The target is a lipocalin-like domain-containing protein from Bacteroidota.

Target sequence: MEVYQNLLEGIQGKWNCTKAINQYSDQSLNIEFSLLISENLISRSGQGDQYWPSISNFELVGSIKDGYFYREDGCFLQVKSLTENQMVIELSHKSSEGQLIINNFTFTRDRE

Starting binder, a nanobody numbered sequentially along its chain: EVQLVESGGGLVQAGGSLRLSCVASGINIENSVMAWYRQPPGNERDWVATIYDVIAPYADSVKGRFTVSRDNAKNTLYLQMNSLEPEDTATYYCWDKDNKIWGQGTLVTVSS

Computed backbone of the complex, before any changes:
């Protein structure tokens, strides 16, 4: 219960992406964007619409301790790490060719 | 009418394997978010695994031992369970997120 509340509370707020890489190739996606997470909504400002919709809902999948969330457009998110000022999200989605694509996004909290 | 029917449960020794099946009717599982849950005796249902297309997150307690898959031609969801432990003893349920429908469950008993 407290773990669930701490994770959901911890991801709230504005986050600037500082690193975005493909898990297999380690290639940078070279995109600049921010996320605003508010309750069950994620909003994107900036580039990267093919990975992050301008706005989307998400919901917990299974146990909060595993850190998985389903995003309403059919992607899965895992919060890989979370500190006061840094968050790493693993995003799993399907390419237009039907292949599993996994990208890792590193964020720094925007204190404004 | 949407129905989910699980089968494949039984008694198995620790270290053994079982494959559970969930036959769906009234929906096309190819485009659905499907999941396995389990309810240990005297406890609440716990999430085991989810599958959507090629994306399949797992609970940490089963990761590496369990594999969820599906056969679209048979409209059937599978759970392959390897390296079973007594703590895996539970009634296993399949679940269809979009219709919020559960199957009746199939009992897995793992003896030491």
């Amino acid at each position: 219960m407290e773990v669930y509340q701490n994770l959901l509370e911890g991801i709230q707020g504005k986050w600037n992406c500082t690193k975005a890489i493909n898990q297999y190739s380690d290639q940078s996606l070279n995109i600049e964007f921010s996320l605003l997470i508010s309750e069950n909504l994620i909003s994107r400002s900036g580039q990267g619409d093919q990975y992050w919709p301008s706005i989307s809902n998400f919901e917990l999948v299974g146990s909060i301790k595993d850190g998985y969330f389903y995003r309403e457009d059919g992607c899965f998110l895992q919060v890989k790490s979370l500190t006061e000022n840094q968050m790493v999200i693993e995003l799993s989605h399907k390419s237009s060719e039907g292949q599993l694509i996994i990208n890792n996004f590193t964020f720094t909290r925007d204190r404004e | 009418e949407v129905q989910l029917v699980e089968s494949g449960g039984g008694l198995v020794q620790a270290g053994g394997s079982l494959r559970l099946s969930c036959v769906a009717s009234g929906i096309n599982i190819e485009n659905s978010v499907m999941a396995w849950y389990r309810q240990p005796p005297g406890n609440e249902r716990d999430w085991v695994a989810t599958i959507y297309d090629v994306i399949a997150p797992y609970a940490d307690s089963v990761k590496g031992r369990f594999t969820v898959s599906r056969d679209n031609a048979k409209n059937t969801l599978y759970l392959q369970m390897n390296s079973l432990e007594p703590e895996d003893t539970a009634t296993y349920y399949c679940w269809d997120k979009d219709n919020k429908i559960w199957g009746q469950g199939t009992l897995v008993t793992v003896s030491s």

All structures and outcomes here are computed predictions, and none comes from a laboratory measurement.

## Mutant 1: Val33

Q: What does isoleucine in place of Val33 do in the binder's CDR1 loop?

A: The edit is predicted to be neutral. Valine rests against the target's Tyr70, and isoleucine does the same. The extra carbon finds no new partner, so the starting design remains the baseline, the best design so far.

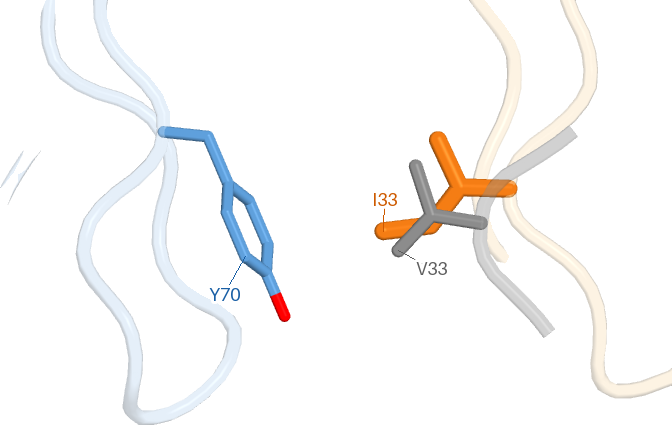
Isoleucine in place of Val33 beside the target's Tyr70, with the old side chain gray, the new one orange and target residues blue. Throughout, dashed lines are the polar contacts of just the one model drawn; the text follows the consensus of the predictions, so the two can differ.

## Mutant 2: Tyr58

Q: How does the binder fare with tryptophan in place of Tyr58, in CDR2?

A: This is predicted to be damaging, and the baseline stands. Tyrosine only grazes the target's Tyr68, and the mutant yields no reliable bound structure. The larger ring may be hard to accommodate, but such a marginal contact does not explain the loss.

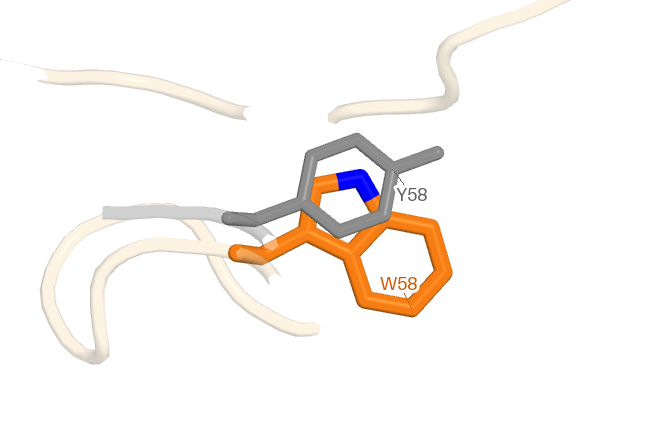
Tryptophan in place of Tyr58, with no target residue near enough to draw.

## Mutant 3: Tyr52

Q: What follows from phenylalanine in place of Tyr52, also in CDR2?

A: Removing the hydroxyl is predicted to be harmless, with no gain to carry forward. Either ring lies against the target's Gly74 and Phe76, which suggests that the hydroxyl contributes little. Nearby, the binder's Val54 loses touch with the target's Leu100 at no evident cost.

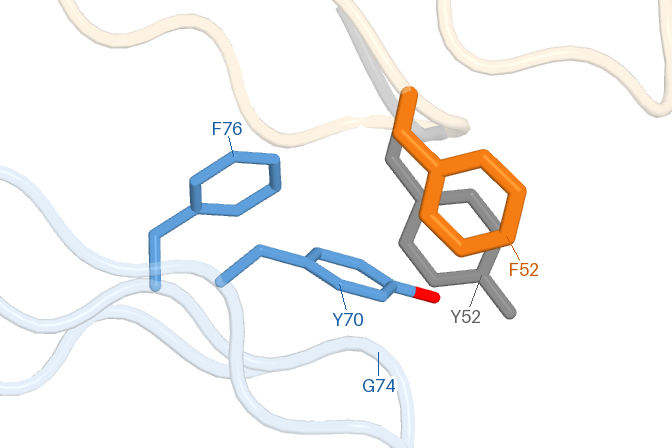
Phenylalanine in place of Tyr52, with the target's Tyr70, Gly74 and Phe76.

## Mutant 4: Thr50

Q: What is the effect of valine in place of Thr50, in CDR2?

A: The swap is predicted to be deleterious and is dropped. Threonine sits against the target's Phe76, whereas the valine mutant cannot be placed on the target with confidence. The two side chains have nearly the same shape, so the hydroxyl may matter, although no hydrogen bond from it to the target is seen.

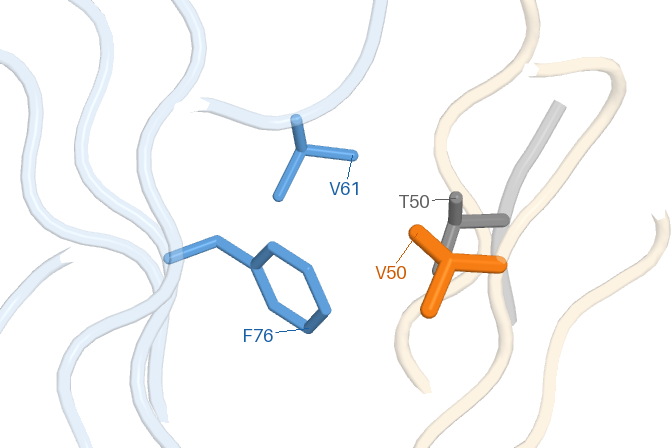
Valine in place of Thr50, with the target's Val61 and Phe76.

## Mutant 5: Asp53

Q: How does CDR2 respond to proline in place of Asp53?

A: Proline is predicted to be harmful, leaving the baseline unchanged. Aspartate lies against the target's Lys94 and forms a salt bridge with it, while the mutant's binding geometry is uncertain. Proline both removes the negative charge and constrains the backbone, and either could account for the result.

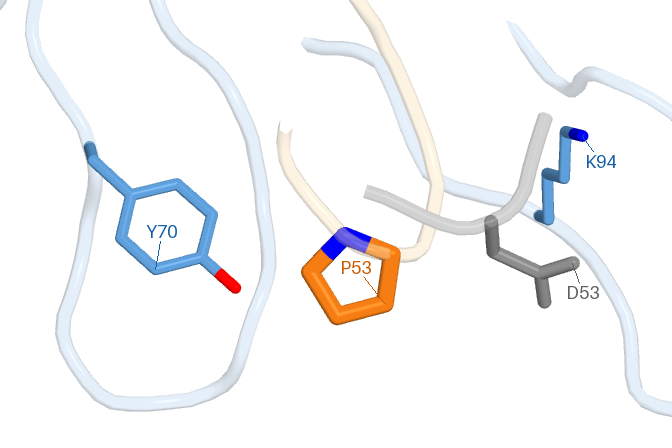
Proline in place of Asp53, with the target's Tyr70 and Lys94.

## Mutant 6: Tyr58

Q: What happens with phenylalanine in place of the binder's Tyr58?

A: It is predicted to be tolerated, and the baseline stays. Like tyrosine, phenylalanine just brushes the target's Tyr68. The hydroxyl appears dispensable, and this ring avoids the added bulk of tryptophan.

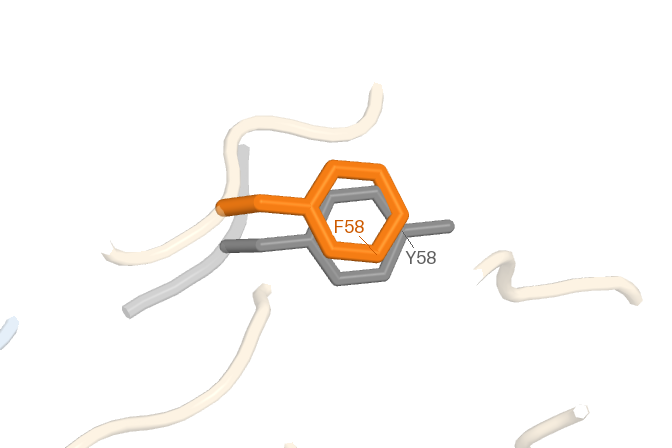
Phenylalanine in place of Tyr58, with no target residue in drawing range.

## Mutant 7: Ile55

Q: What comes of threonine in place of Ile55, in CDR2?

A: The edit is predicted to be damaging and is not kept. Isoleucine nestles among the target's Phe76, Ser92 and His93, but threonine gives no dependable model of the complex. A shorter, more polar side chain probably covers this patch less well.

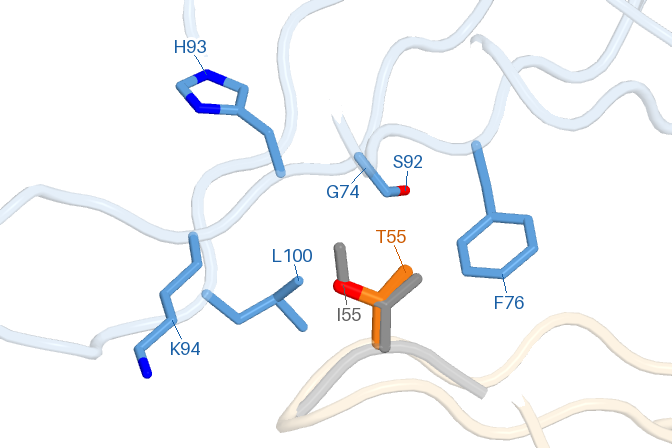
Threonine in place of Ile55, with the target's Gly74, Phe76, Ser92, His93, Lys94 and Leu100.

## Mutant 8: Ile55

Q: What about tryptophan in place of the binder's Ile55?

A: Tryptophan is predicted to be deleterious, so isoleucine stays. No trustworthy arrangement emerges to replace isoleucine's fit against the target's Phe76, Ser92 and His93. Hydrophobicity alone seems insufficient, perhaps because a broad, rigid ring cannot occupy the space that suits a compact chain.

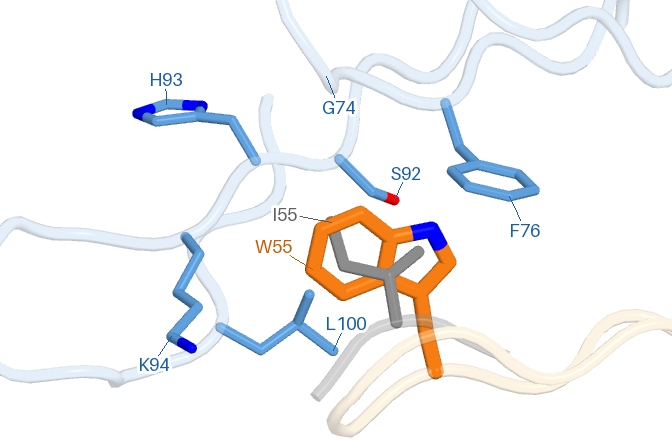
Tryptophan in place of Ile55, with the target's Gly74, Phe76, Ser92, His93, Lys94 and Leu100.

## Mutant 9: Val54

Q: How does phenylalanine in place of Val54, in CDR2, affect the design?

A: This mutant is set aside, as the edit is predicted to be harmful. Valine touches the target's Lys94 and Leu100, and with phenylalanine the binder's placement becomes unclear. The ring may crowd these residues or disturb the loop between the binder's Asp53 and Ile55.

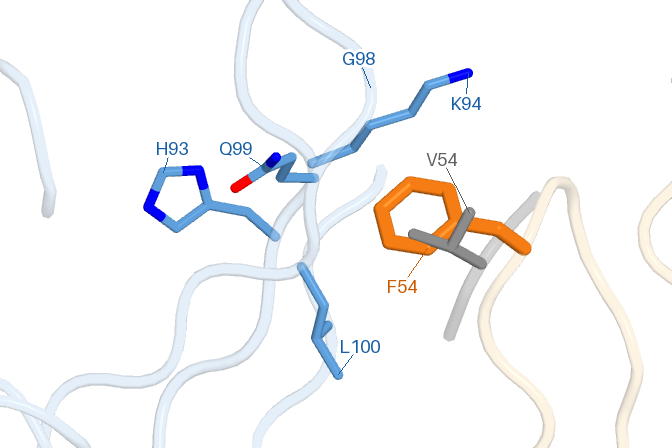
Phenylalanine in place of Val54, with the target's His93, Lys94, Gly98, Gln99 and Leu100.

## Mutant 10: Val33

Q: What does methionine in place of the binder's Val33 do?

A: It is predicted to be strongly advantageous, and this mutant becomes the baseline. Where valine meets only the target's Tyr70, methionine reaches both Tyr70 and Phe76. The binder's Tyr52 also trades its contact with the target's Gly74 for one with Tyr70.

Methionine is long and flexible, and its sulfur interacts well with aromatic rings. Since the branched isoleucine brought no gain, reach probably matters more here than simply adding hydrophobic bulk.

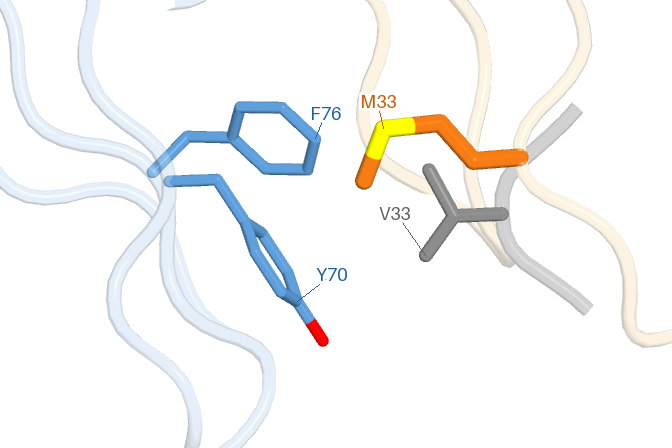
Methionine in place of Val33, with the target's Tyr70 and Phe76.

## Mutant 11: Tyr52

Q: With Met33 now in the binder, what follows from lysine in place of Tyr52?

A: Lysine is predicted to be beneficial and joins Met33 in the baseline. It lies against the target's Tyr70 and Phe76, just as tyrosine does, so the contacts alone do not explain the gain. Its flexible chain may fit better beside methionine than a ring can, and its positive charge could interact favorably with the aromatic faces.

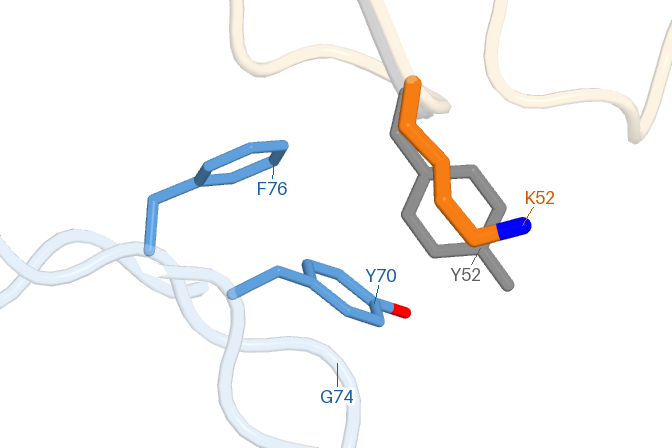
Lysine in place of Tyr52, with the target's Tyr70, Gly74 and Phe76.

## Mutant 12: Lys97

Q: What is the effect of arginine in place of Lys97, in CDR3?

A: The exchange is predicted to be neutral, and lysine is retained. Both form a salt bridge with the target's Glu59. Arginine also presses against that residue and hydrogen-bonds to the backbone of the target's Leu60. These additions bring no clear gain, suggesting that the shared positive charge does the useful work.

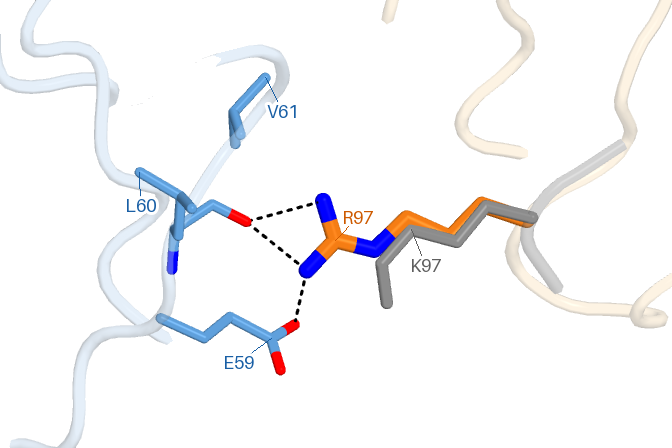
Arginine in place of Lys97, with the target's Glu59, Leu60 and Val61.

## Mutant 13: Thr50

Q: How does the binder fare with tyrosine in place of Thr50?

A: Tyrosine is predicted to be severely damaging and is discarded. In the current baseline, threonine contacts the target's Val61. Tyrosine touches both Val61 and Phe76, and the binder's Asp46 gains a hydrogen bond to the target's Ser63. The added contacts do not account for the loss, but a large ring wedged here may distort the surrounding fit.

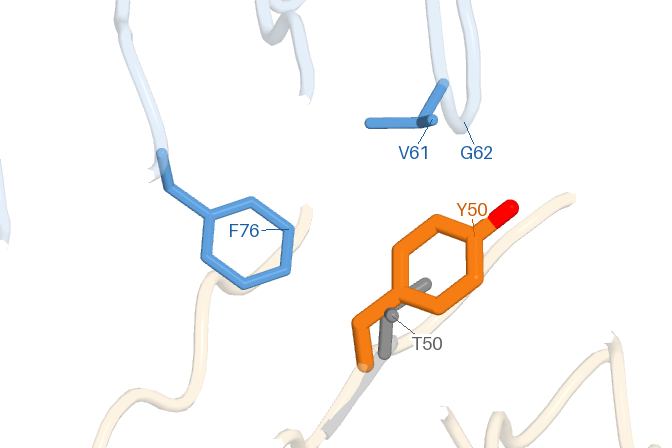
Tyrosine in place of Thr50, with the target's Val61, Gly62 and Phe76.

## Mutant 14: Thr50

Q: What does valine in place of Thr50 do in a binder carrying Met33 and Lys52?

A: As in the starting design, it is predicted to be harmful, and threonine stays. Valine contacts the target's Phe76, whereas threonine contacts Val61. Valine has the size but no hydroxyl, and tyrosine has a hydroxyl but far more bulk, so the position seems to favor a side chain that is both small and polar.

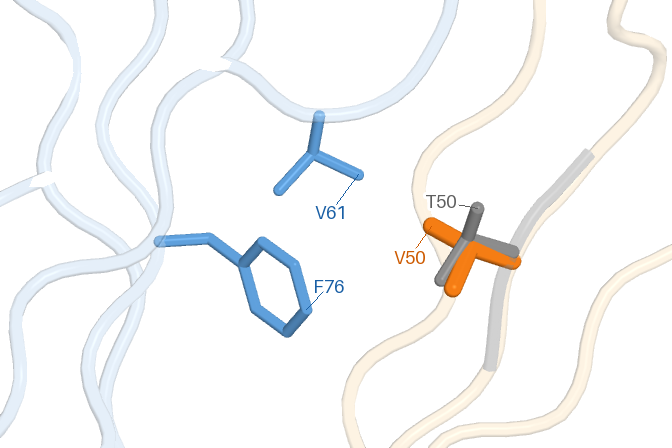
Valine in place of Thr50, with the target's Val61 and Phe76.

## Mutant 15: Tyr58

Q: What happens with histidine in place of the binder's Tyr58?

A: Histidine is predicted to be harmless, and the baseline is unchanged. It skims the target's Tyr68 as tyrosine does, while the binder's Ile55 loses a contact it makes in this baseline with the target's Leu100. Position 58 appears to accept single rings of differing polarity, though not tryptophan's fused pair.

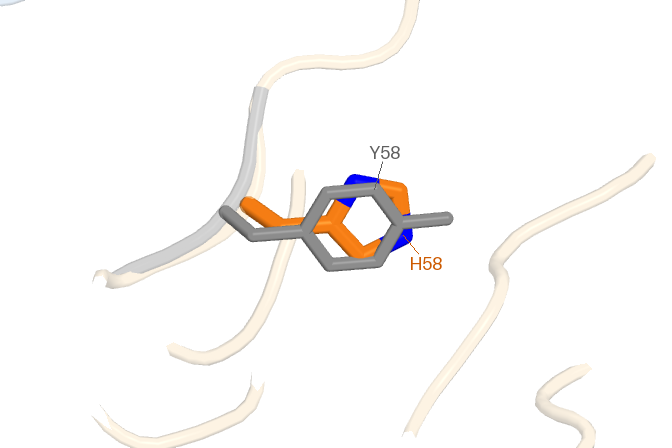
Histidine in place of Tyr58, with no target residue close enough to show.

## Mutant 16: Ile55

Q: What comes of asparagine in place of the binder's Ile55?

A: The edit is predicted to be highly deleterious and is not adopted. Isoleucine fits against the target's Phe76, Ser92, His93 and Leu100. Asparagine keeps Phe76 and hydrogen-bonds to the backbone and side chain of Ser92, but gives up His93 and Leu100. The binder's Lys63 also moves away from the like-charged Lys80 of the target.

The new bonds probably cannot repay the lost packing and the cost of stripping water from an amide. Together with threonine and tryptophan, this points to a site suited to a medium-sized nonpolar chain.

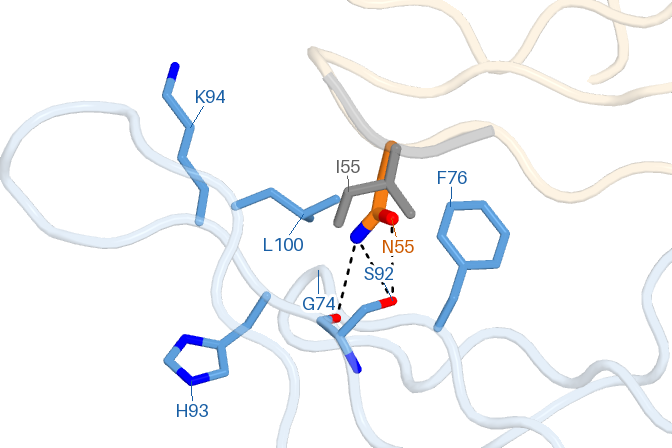
Asparagine in place of Ile55, with the target's Gly74, Phe76, Ser92, His93, Lys94 and Leu100.

## Mutant 17: Pro57

Q: How does CDR2 respond to lysine in place of Pro57?

A: Lysine is predicted to be tolerated, and proline remains in the baseline. Both lie against the target's Tyr68 and Phe76. Lysine adds a salt bridge to the target's Glu90 and a hydrogen bond to its Ser92, and the binder's Lys63 is no longer near the target's Lys80. These seemingly favorable changes may be offset by the loss of proline's rigidity.

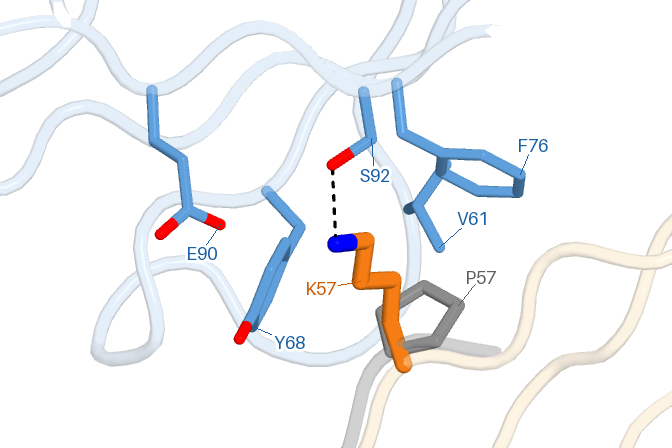
Lysine in place of Pro57, with the target's Val61, Tyr68, Phe76, Glu90 and Ser92.

## What this target wants

The best design overall has methionine in place of Val33 and lysine in place of Tyr52. It is predicted to be far better than the starting design, although its modelled interface carries only moderate confidence.

Final sequence: EVQLVESGGGLVQAGGSLRLSCVASGINIENSMMAWYRQPPGNERDWVATIKDVIAPYADSVKGRFTVSRDNAKNTLYLQMNSLEPEDTATYYCWDKDNKIWGQGTLVTVSS

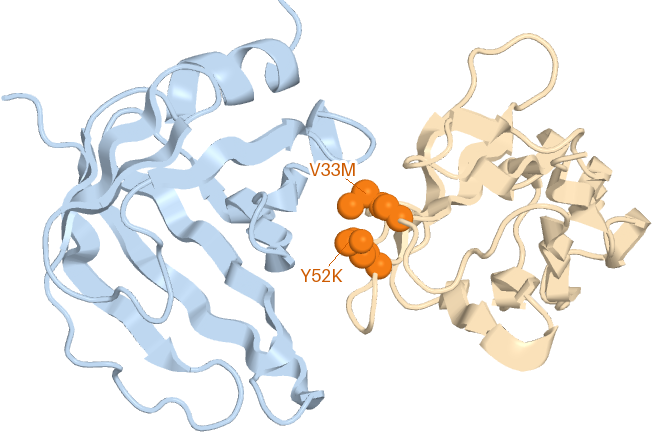
The final complex, with the target pale blue, the binder pale orange and the side chains of Met33 and Lys52 as orange spheres.

The predictions favor a binder that covers the target's aromatic patch of Tyr68, Tyr70 and Phe76. Long, flexible side chains do best over Tyr70 and Phe76, with methionine at binder position 33 and lysine at 52. Proline or lysine at 57 serves against Tyr68 and Phe76. Alongside these, the preferred binder residues are a small, polar threonine at 50, a compact valine at 54 and a nonpolar isoleucine at 55.

The favored designs also pair charges, with the binder's Asp53 facing the target's Lys94 and lysine or arginine at 97 facing its Glu59. In the binder's framework, Trp47 rests on the target's Gly62, Asp66 and Tyr68, while Asp60 and Lys63 supply hydrogen bonds. None of these framework residues was edited, so their importance is untested.

The predictions disfavor bulky rings at binder positions 50, 54 and 55, tryptophan at 58, valine at 50, proline at 53 and polar replacements at 55. Extra hydrogen bonds or salt bridges do not by themselves bring a predicted gain, and they appear to be a poor trade for close nonpolar packing.